# Mutational analysis of a nanobody against a DUF4314 protein

An arginine on a β-strand, met by acidic side chains from the binder's CDR1, marks the site examined here on the DUF4314 domain-containing protein from Oscillospiraceae. The binder is a nanobody of 121 residues. All structures and binding effects described here are computed, not measured.

Target sequence: MNRMPSKEQVEYIRERYPAGTRVILHAMGDPQAPPPGTGGTVVYVDDAGQIGVRWDSGSSLALIPGVDSFSRESAQEKNKLRRPQGAER

Starting nanobody: QVQLVESGGGMVQPGGSLRLSCAASGFLFEEYGMSWVRRAPGKGPEWVSTIDSIFNITSYADSVKGRFTISRDNAKNTLYLQMNSLKPEDTALYYCARSLLLKGLEGLDHWGQGTQVTVSS

Structure prediction before any mutation:
Amino acid sequence: MNRMPSKEQVEYIRERYPAGTRVILHAMGDPQAPPPGTGGTVVYVDDAGQIGVRWDSGSSLALIPGVDSFSRESAQEKNKLRRPQGAER
Amino acid sequence: QVQLVESGGGMVQPGGSLRLSCAASGFLFEEYGMSWVRRAPGKGPEWVSTIDSIFNITSYADSVKGRFTISRDNAKNTLYLQMNSLKPEDTALYYCARSLLLKGLEGLDHWGQGTQVTVSS
Repeated sequence: MNRMPSKEQVEYIRERYPAGTRVILHAMGDPQAPPPGTGGTVVYVDDAGQIGVRWDSGSSLALIPGVDSFSRESAQEKNKLRRPQGAER
Repeated sequence: QVQLVESGGGMVQPGGSLRLSCAASGFLFEEYGMSWVRRAPGKGPEWVSTIDSIFNITSYADSVKGRFTISRDNAKNTLYLQMNSLKPEDTALYYCARSLLLKGLEGLDHWGQGTQVTVSS
């Protein structure tokens, strides 16, 4: 069972998910959750490490890292690349 | 195109150890959870272990807890399974899979070809 993240873990989440980050939902246990595959934009990360998201569906349910399943949006998944994923320089 | 290539399988005596590797390419490895799944002779797939993408939180099937350790190295795009205290019932084809969920067989959207582990009785 996950506990509330540490201050260091919250800082890591803030670095990984700054405001404006695009995410894709894969799974959330909440019955009000947007459908899997729904995109959203990160608005904030709170002091408990939850990620506030403005979902494209209109929902504002937060993501809980380590509990909800989601990923940052891939350039390949959007089919709008500024740089190929394999170019790691 | 997502590619997952397992290696490190082989024959080992009961009580022995093996370390499996899975080389990933064609996607942002650090964005996805990863799983190991095995298929014993004549049986359906059995989920073994999952590691998430954010905190590296791990989960294990009860049959392997305490003996197997999943880990990942995002810099090398590689997933690992350290298998200790191996038993004949661990004999199976072991698959690396990309996970959209935090455990189980659901949400495994890409699978490798598998690497054979044989624990001789």

Numbering is sequential along each chain and follows no antibody scheme. Initially, binder Glu30 and Glu31 pair with that arginine, target Arg72. In CDR2, Ile54 and Phe55 lie against a patch around target Tyr12 and Pro65, while Leu100 and Leu102 of CDR3 meet target His26 and Val67, respectively.

## Design 1: p.Phe27Thr, p.Glu30Asp and p.Leu102Ser

In the starting binder, Phe27 has no stable partner, Glu30 engages target Arg72 and Arg16, and Leu102 rests on target Val67. Following these mutations, predicted affinity increases, and this design becomes the running best.

Asp30 keeps the backbone hydrogen bond to target Arg16 but loses the salt bridge, Ser102 grazes target Ser69, and Thr27 remains unengaged. The nanobody shifts, bringing its Leu101 onto target His26. These contacts do not readily explain the gain.

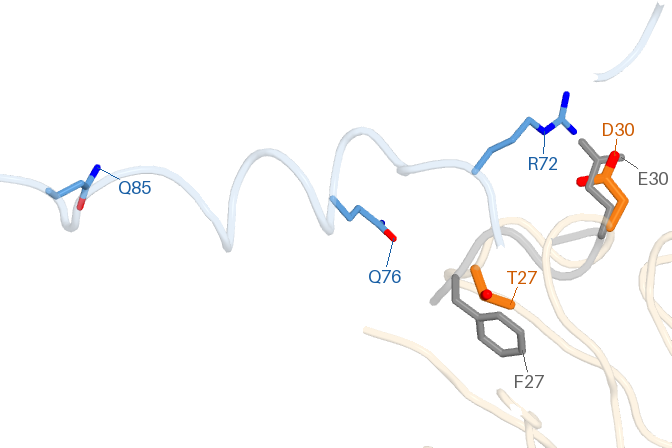
Mutations p.Glu30Asp and p.Phe27Thr near target Arg72 and Gln76, with old side chains gray, new ones orange and target residues blue. Only one of the repeated predictions is pictured each time, with dashes for its possible hydrogen bonds; the discussion ignores those that don't recur across predictions.

## Design 2: p.Phe55Trp

Binder Phe55 sits among target Gln9, Tyr12, Ile13 and Pro65. The computed verdict on p.Phe55Trp is much poorer binding, and phenylalanine stays.

The variant cannot be placed reliably on the target. The indole may be too bulky for this space between helix and loop.

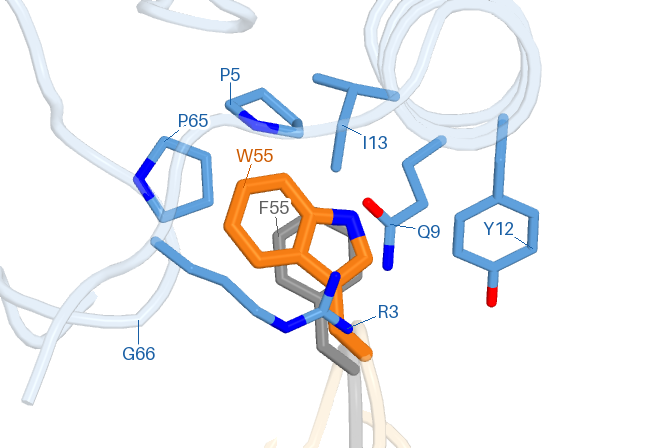
Mutation p.Phe55Trp among target Gln9, Tyr12, Ile13 and Pro65.

## Design 3: p.Ile57Trp and p.Ser102Pro

Binder Ile57 contacts target Gly66, and Ser102 only brushes target Ser69. The double mutant is predicted to be affinity-enhancing and becomes the running best.

Trp57 extends over target Arg3, Met4 and Pro5 as well as Gly66, and Pro102 meets target Val67. In the adjusted pose, binder Tyr32 engages target His26 and binder Asp52 reaches Gly66. Broader coverage by the indole and a stiffer CDR3 could both contribute.

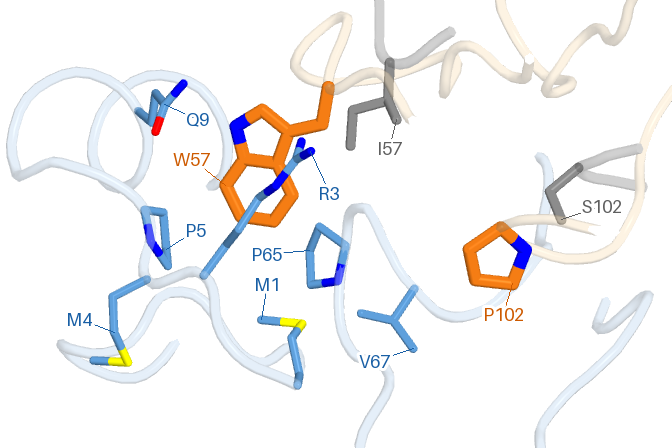
Mutations p.Ile57Trp and p.Ser102Pro with target Arg3, Met4, Pro5 and Val67.

## Design 4: p.Asp30Glu, p.Trp57Ile and p.Pro102Leu

Binder Asp30 has a backbone hydrogen bond to target Arg16, Trp57 covers the target's N-terminal segment, and Pro102 touches target Val67. If the starting residues are restored here, binding is expected to fall sharply, so the running best stands.

Glu30 and Leu102 keep the same partners, but Ile57 retains only target Gly66, and binder Tyr32 and Asp52 disengage as the pose moves. Losing the indole is a plausible cause, although it is not isolated.

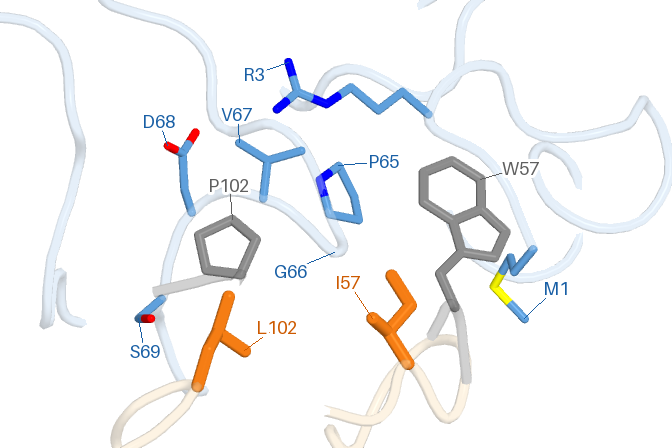
Mutations p.Trp57Ile and p.Pro102Leu with target Arg3, Gly66 and Val67.

## Design 5: p.Tyr32His and p.Asp52His

Binder Tyr32 lies against target His26 and hydrogen-bonds to it, while Asp52 adjoins target Gly66. Modelled binding after both become histidine is much weaker, and neither mutation is kept.

No dependable arrangement of the complex emerges, leaving it unclear which position rejects the imidazole.

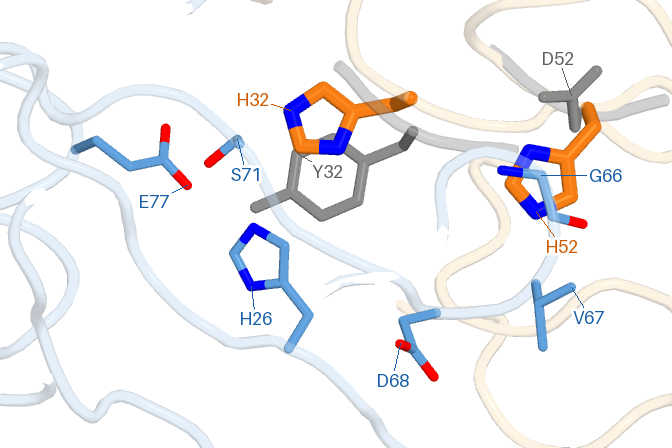
Mutations p.Tyr32His and p.Asp52His with target His26 and Gly66.

## Design 6: p.Pro102Leu

Binder Pro102, which rests on target Val67, now changes alone. Relative to the running best, predicted affinity decreases, and proline is retained.

Leu102 reaches target Gly66 as well as Val67, but binder Tyr32 loses its hydrogen bond and Asp52 its contact. Proline probably helps by shaping the loop. This loss is smaller than in design 4, suggesting that position 30 or 57 also matters there.

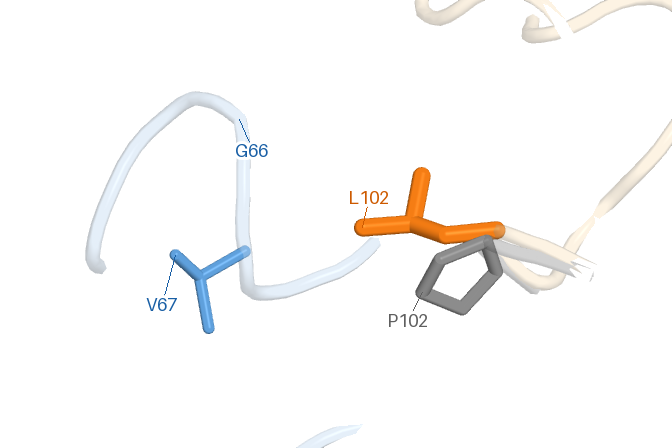
Mutation p.Pro102Leu beside target Gly66 and Val67, with the old binder superposed on the new pose.

## Design 7: p.Tyr32Leu

Binder Tyr32 offers target His26 both packing and a hydrogen bond. For p.Tyr32Leu, the prediction is greatly improved binding, making it the running best.

Leu32 still lies against His26, without the hydrogen bond. A compact nonpolar side chain may fit better here, and it would avoid the cost of stripping water from a hydroxyl group.

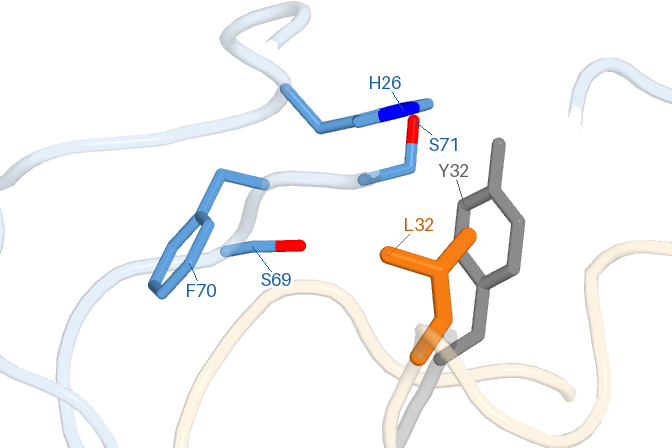
Mutation p.Tyr32Leu with target His26, Ser69, Phe70 and Ser71.

## Design 8: p.Leu100Thr

Binder Leu100 lies across target His26 and Ser69. Computation classes the threonine mutant as affinity-reducing, so leucine remains.

Thr100 merely skims target Ala27 and Ser69, and binder Pro102 leaves target Val67. The shorter, more polar side chain seems unable to keep CDR3 seated on the strands.

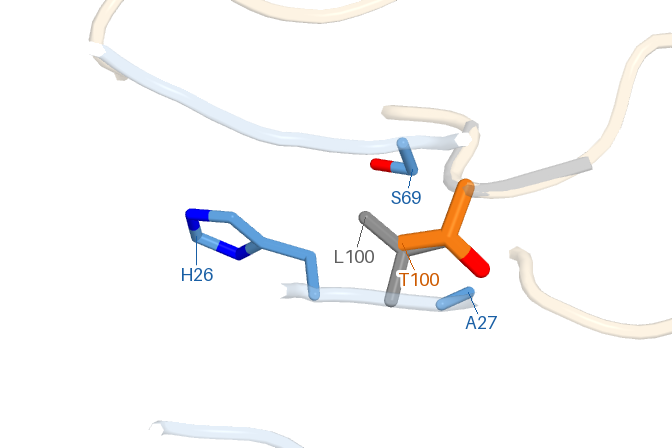
Mutation p.Leu100Thr with target His26, Ala27 and Ser69.

## Design 9: p.Phe55Met and p.Trp57Tyr

Binder Phe55 now contacts target Pro5, Gln9, Ile13 and Pro65, beside Trp57 on the target's N-terminal segment. If both mutations are applied, predicted binding goes down, and the running best is unchanged.

Met55 preserves the phenylalanine's partners and adds target Gly66. Tyr57, however, touches only Gly66, and binder Thr58 loses its backbone hydrogen bond to target Arg3. This points tentatively to the smaller ring at position 57.

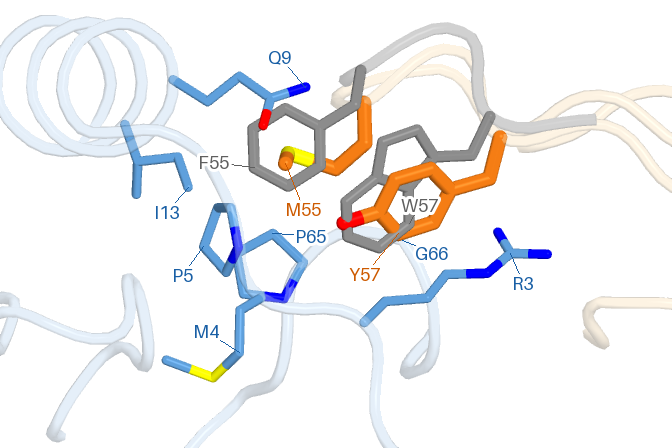
Mutations p.Phe55Met and p.Trp57Tyr with target Arg3, Pro5, Ile13 and Gly66.

## Design 10: p.Leu28Arg, p.Arg98Leu and p.Leu100Gly

Binder Leu28 leans on target Ala75 and Gln76, Leu100 covers target His26 and Ser69, and Arg98 has no persistent target contact. Binding after these mutations is predicted to be weaker, and none is carried forward.

In a shifted pose, Arg28 pairs with target Glu77 and hydrogen-bonds to the backbone of target Arg72. Leu98 stays unengaged, and Gly100 scarcely reaches Ser69. Lost packing at position 100 may outweigh the new polar contacts, consistent with design 8.

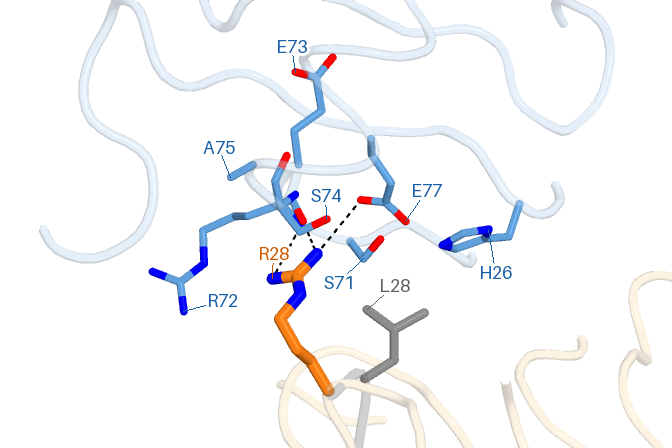
Mutation p.Leu28Arg with target Arg72, Ser74 and Glu77.

## Design 11: p.Thr27Phe and p.Leu28Thr

In the running best, Thr27 hydrogen-bonds to the backbone of target Ala75 and touches target Lys78, while Leu28 covers target Ala75 and Gln76. Following both mutations, computed affinity decreases greatly, and the pair is set aside.

Phe27 finds no lasting partner, and Thr28 only grazes Gln76. CDR1 apparently loses its hold on this target loop, though the two effects cannot be separated.

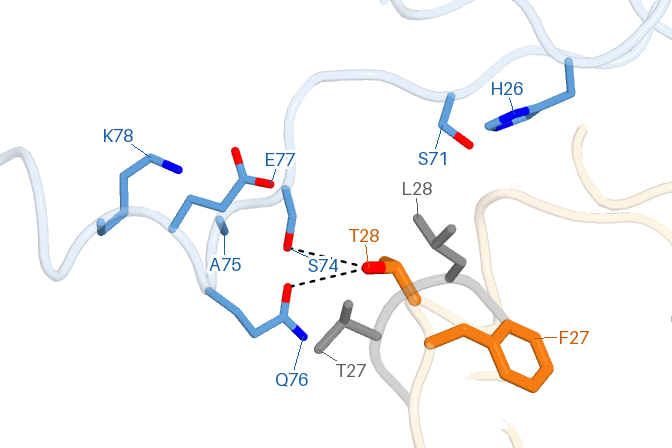
Mutations p.Thr27Phe and p.Leu28Thr with target Ala75, Gln76 and Lys78.

## Design 12: p.Glu31Tyr, p.Leu32Thr and p.Trp57Val

Binder Glu31 forms salt bridges with target Arg16 and Arg72, Leu32 meets target His26, and Trp57 spans target Arg3 to Pro5. The modelled result is far poorer binding, leaving the running best in place.

The variant has no trustworthy pose. Removing a complementary charge together with substantial nonpolar surface probably undermines several parts of the interface at once.

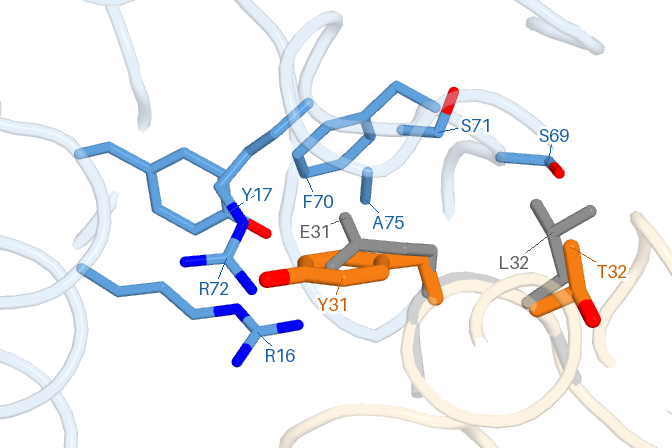
Mutations p.Glu31Tyr and p.Leu32Thr near target Arg16, Ser71 and Arg72, with the variant superposed on the earlier pose.

## Design 13: p.Glu31Asp and p.Trp57Val

Besides its salt bridges, binder Glu31 hydrogen-bonds to the backbone of target Arg72, while Trp57 links the target's N-terminal segment and Gly66. This mutant is predicted to be strongly affinity-reducing and is not retained.

Its placement is again uncertain. Aspartate preserves the charge but may lack the reach, although valine at position 57 could equally account for the loss.

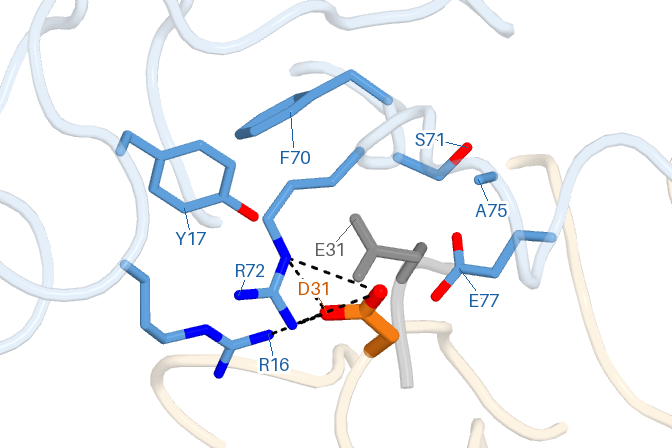
Mutation p.Glu31Asp with target Arg16, Ser71 and Arg72.

## Design 14: p.Asp30Gln and p.Glu31Thr

Binder Asp30 and Glu31 both contact target Arg16, and Glu31 also holds target Arg72. If both are made neutral, binding is expected to drop steeply, so the acids stay.

No reliable complex is obtained, even with Trp57 intact. This suggests that the target's arginines favor negative charge in CDR1, without isolating either position.

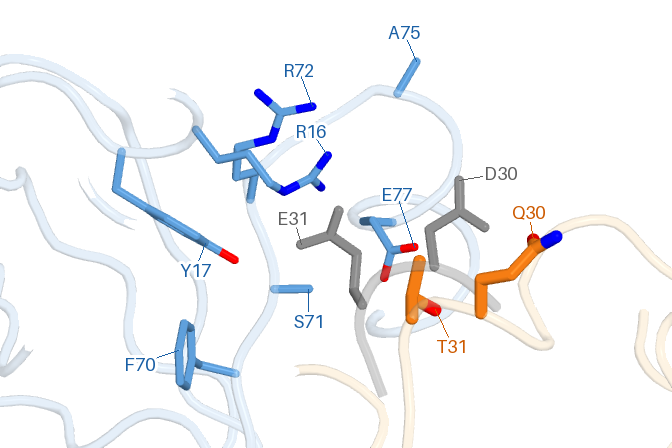
Mutations p.Asp30Gln and p.Glu31Thr with target Arg16 and Arg72.

## Design 15: p.Asp52Asn and p.Thr58Asn

Binder Asp52 sits against target Gly66, and Thr58 makes a backbone hydrogen bond to target Arg3. Predicted binding after both become asparagine is much weaker, and the running best holds.

Asn58 keeps the hydrogen bond, while Asn52 loosens its contact with Gly66. Such modest changes do not explain so large a loss.

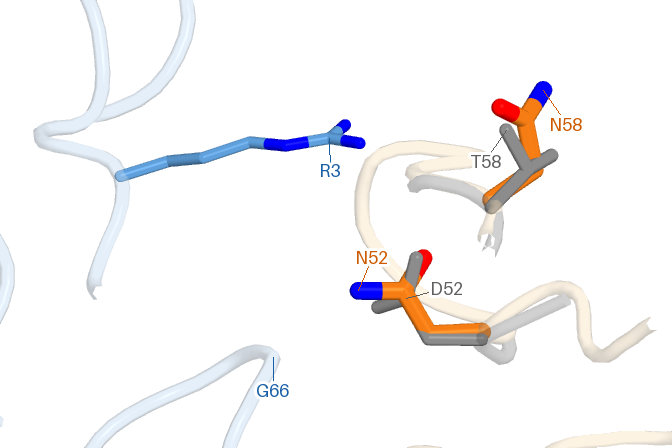
Mutations p.Asp52Asn and p.Thr58Asn with target Arg3 and Gly66.

## Design 16: p.Leu28Ala and p.Phe55Tyr

Binder Leu28 contacts target Ala75 and Gln76, and Phe55 nestles among target Pro5, Gln9, Ile13 and Pro65. Against the running best, predicted affinity decreases greatly, and neither mutation is adopted.

Ala28 hardly reaches the target loop, Tyr55 keeps the phenylalanine's partners, and CDR3 loses packing against target Ser69 and Val67. Truncating the leucine, placing a hydroxyl in largely nonpolar surroundings, or both may be responsible.

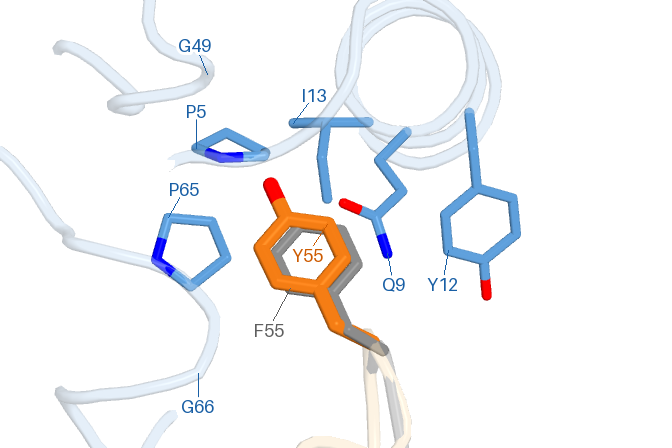
Mutation p.Phe55Tyr among target Pro5, Gln9, Ile13 and Pro65.

## The resulting nanobody

Design 7 is the best overall and is predicted to bind far better than the start. It carries p.Phe27Thr, p.Glu30Asp, p.Tyr32Leu, p.Ile57Trp and p.Leu102Pro.

Final sequence: QVQLVESGGGMVQPGGSLRLSCAASGTLFDELGMSWVRRAPGKGPEWVSTIDSIFNWTSYADSVKGRFTISRDNAKNTLYLQMNSLKPEDTALYYCARSLLPKGLEGLDHWGQGTQVTVSS

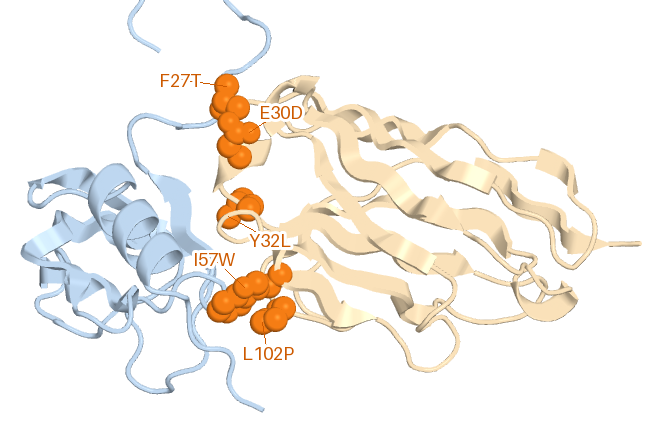
The whole final complex, with the target pale blue, the binder pale orange and side chains that differ from the start as orange spheres.

## What the target asks of a binder

In CDR1, the predictions favor a glutamate at position 31, able to reach target Arg16 and Arg72, with aspartate beside it at 30. They also favor a small hydrogen-bonding residue at 27 and leucine at 28 along the target's Ala75 loop, and leucine over tyrosine at 32 against target His26. In CDR2, the preferred residues are Phe55 between target Ile13 and Pro65, a broad Trp57 over the target's N-terminal segment, and the flanking Asp52 and Thr58. Binder Ile54 adds nonpolar packing but is never varied. In CDR3, Leu100 supplies hydrophobic bulk and Pro102 probably supplies rigidity.

Single mutations argue most directly against tryptophan at binder position 55, threonine at 100 and leucine at 102. Combined mutations also caution against neutralizing the CDR1 acids or shrinking residues 28 and 57. Overall, the predictions favor well-fitted nonpolar side chains around an acidic CDR1, and an extra hydrogen bond or salt bridge is no assurance of stronger computed binding.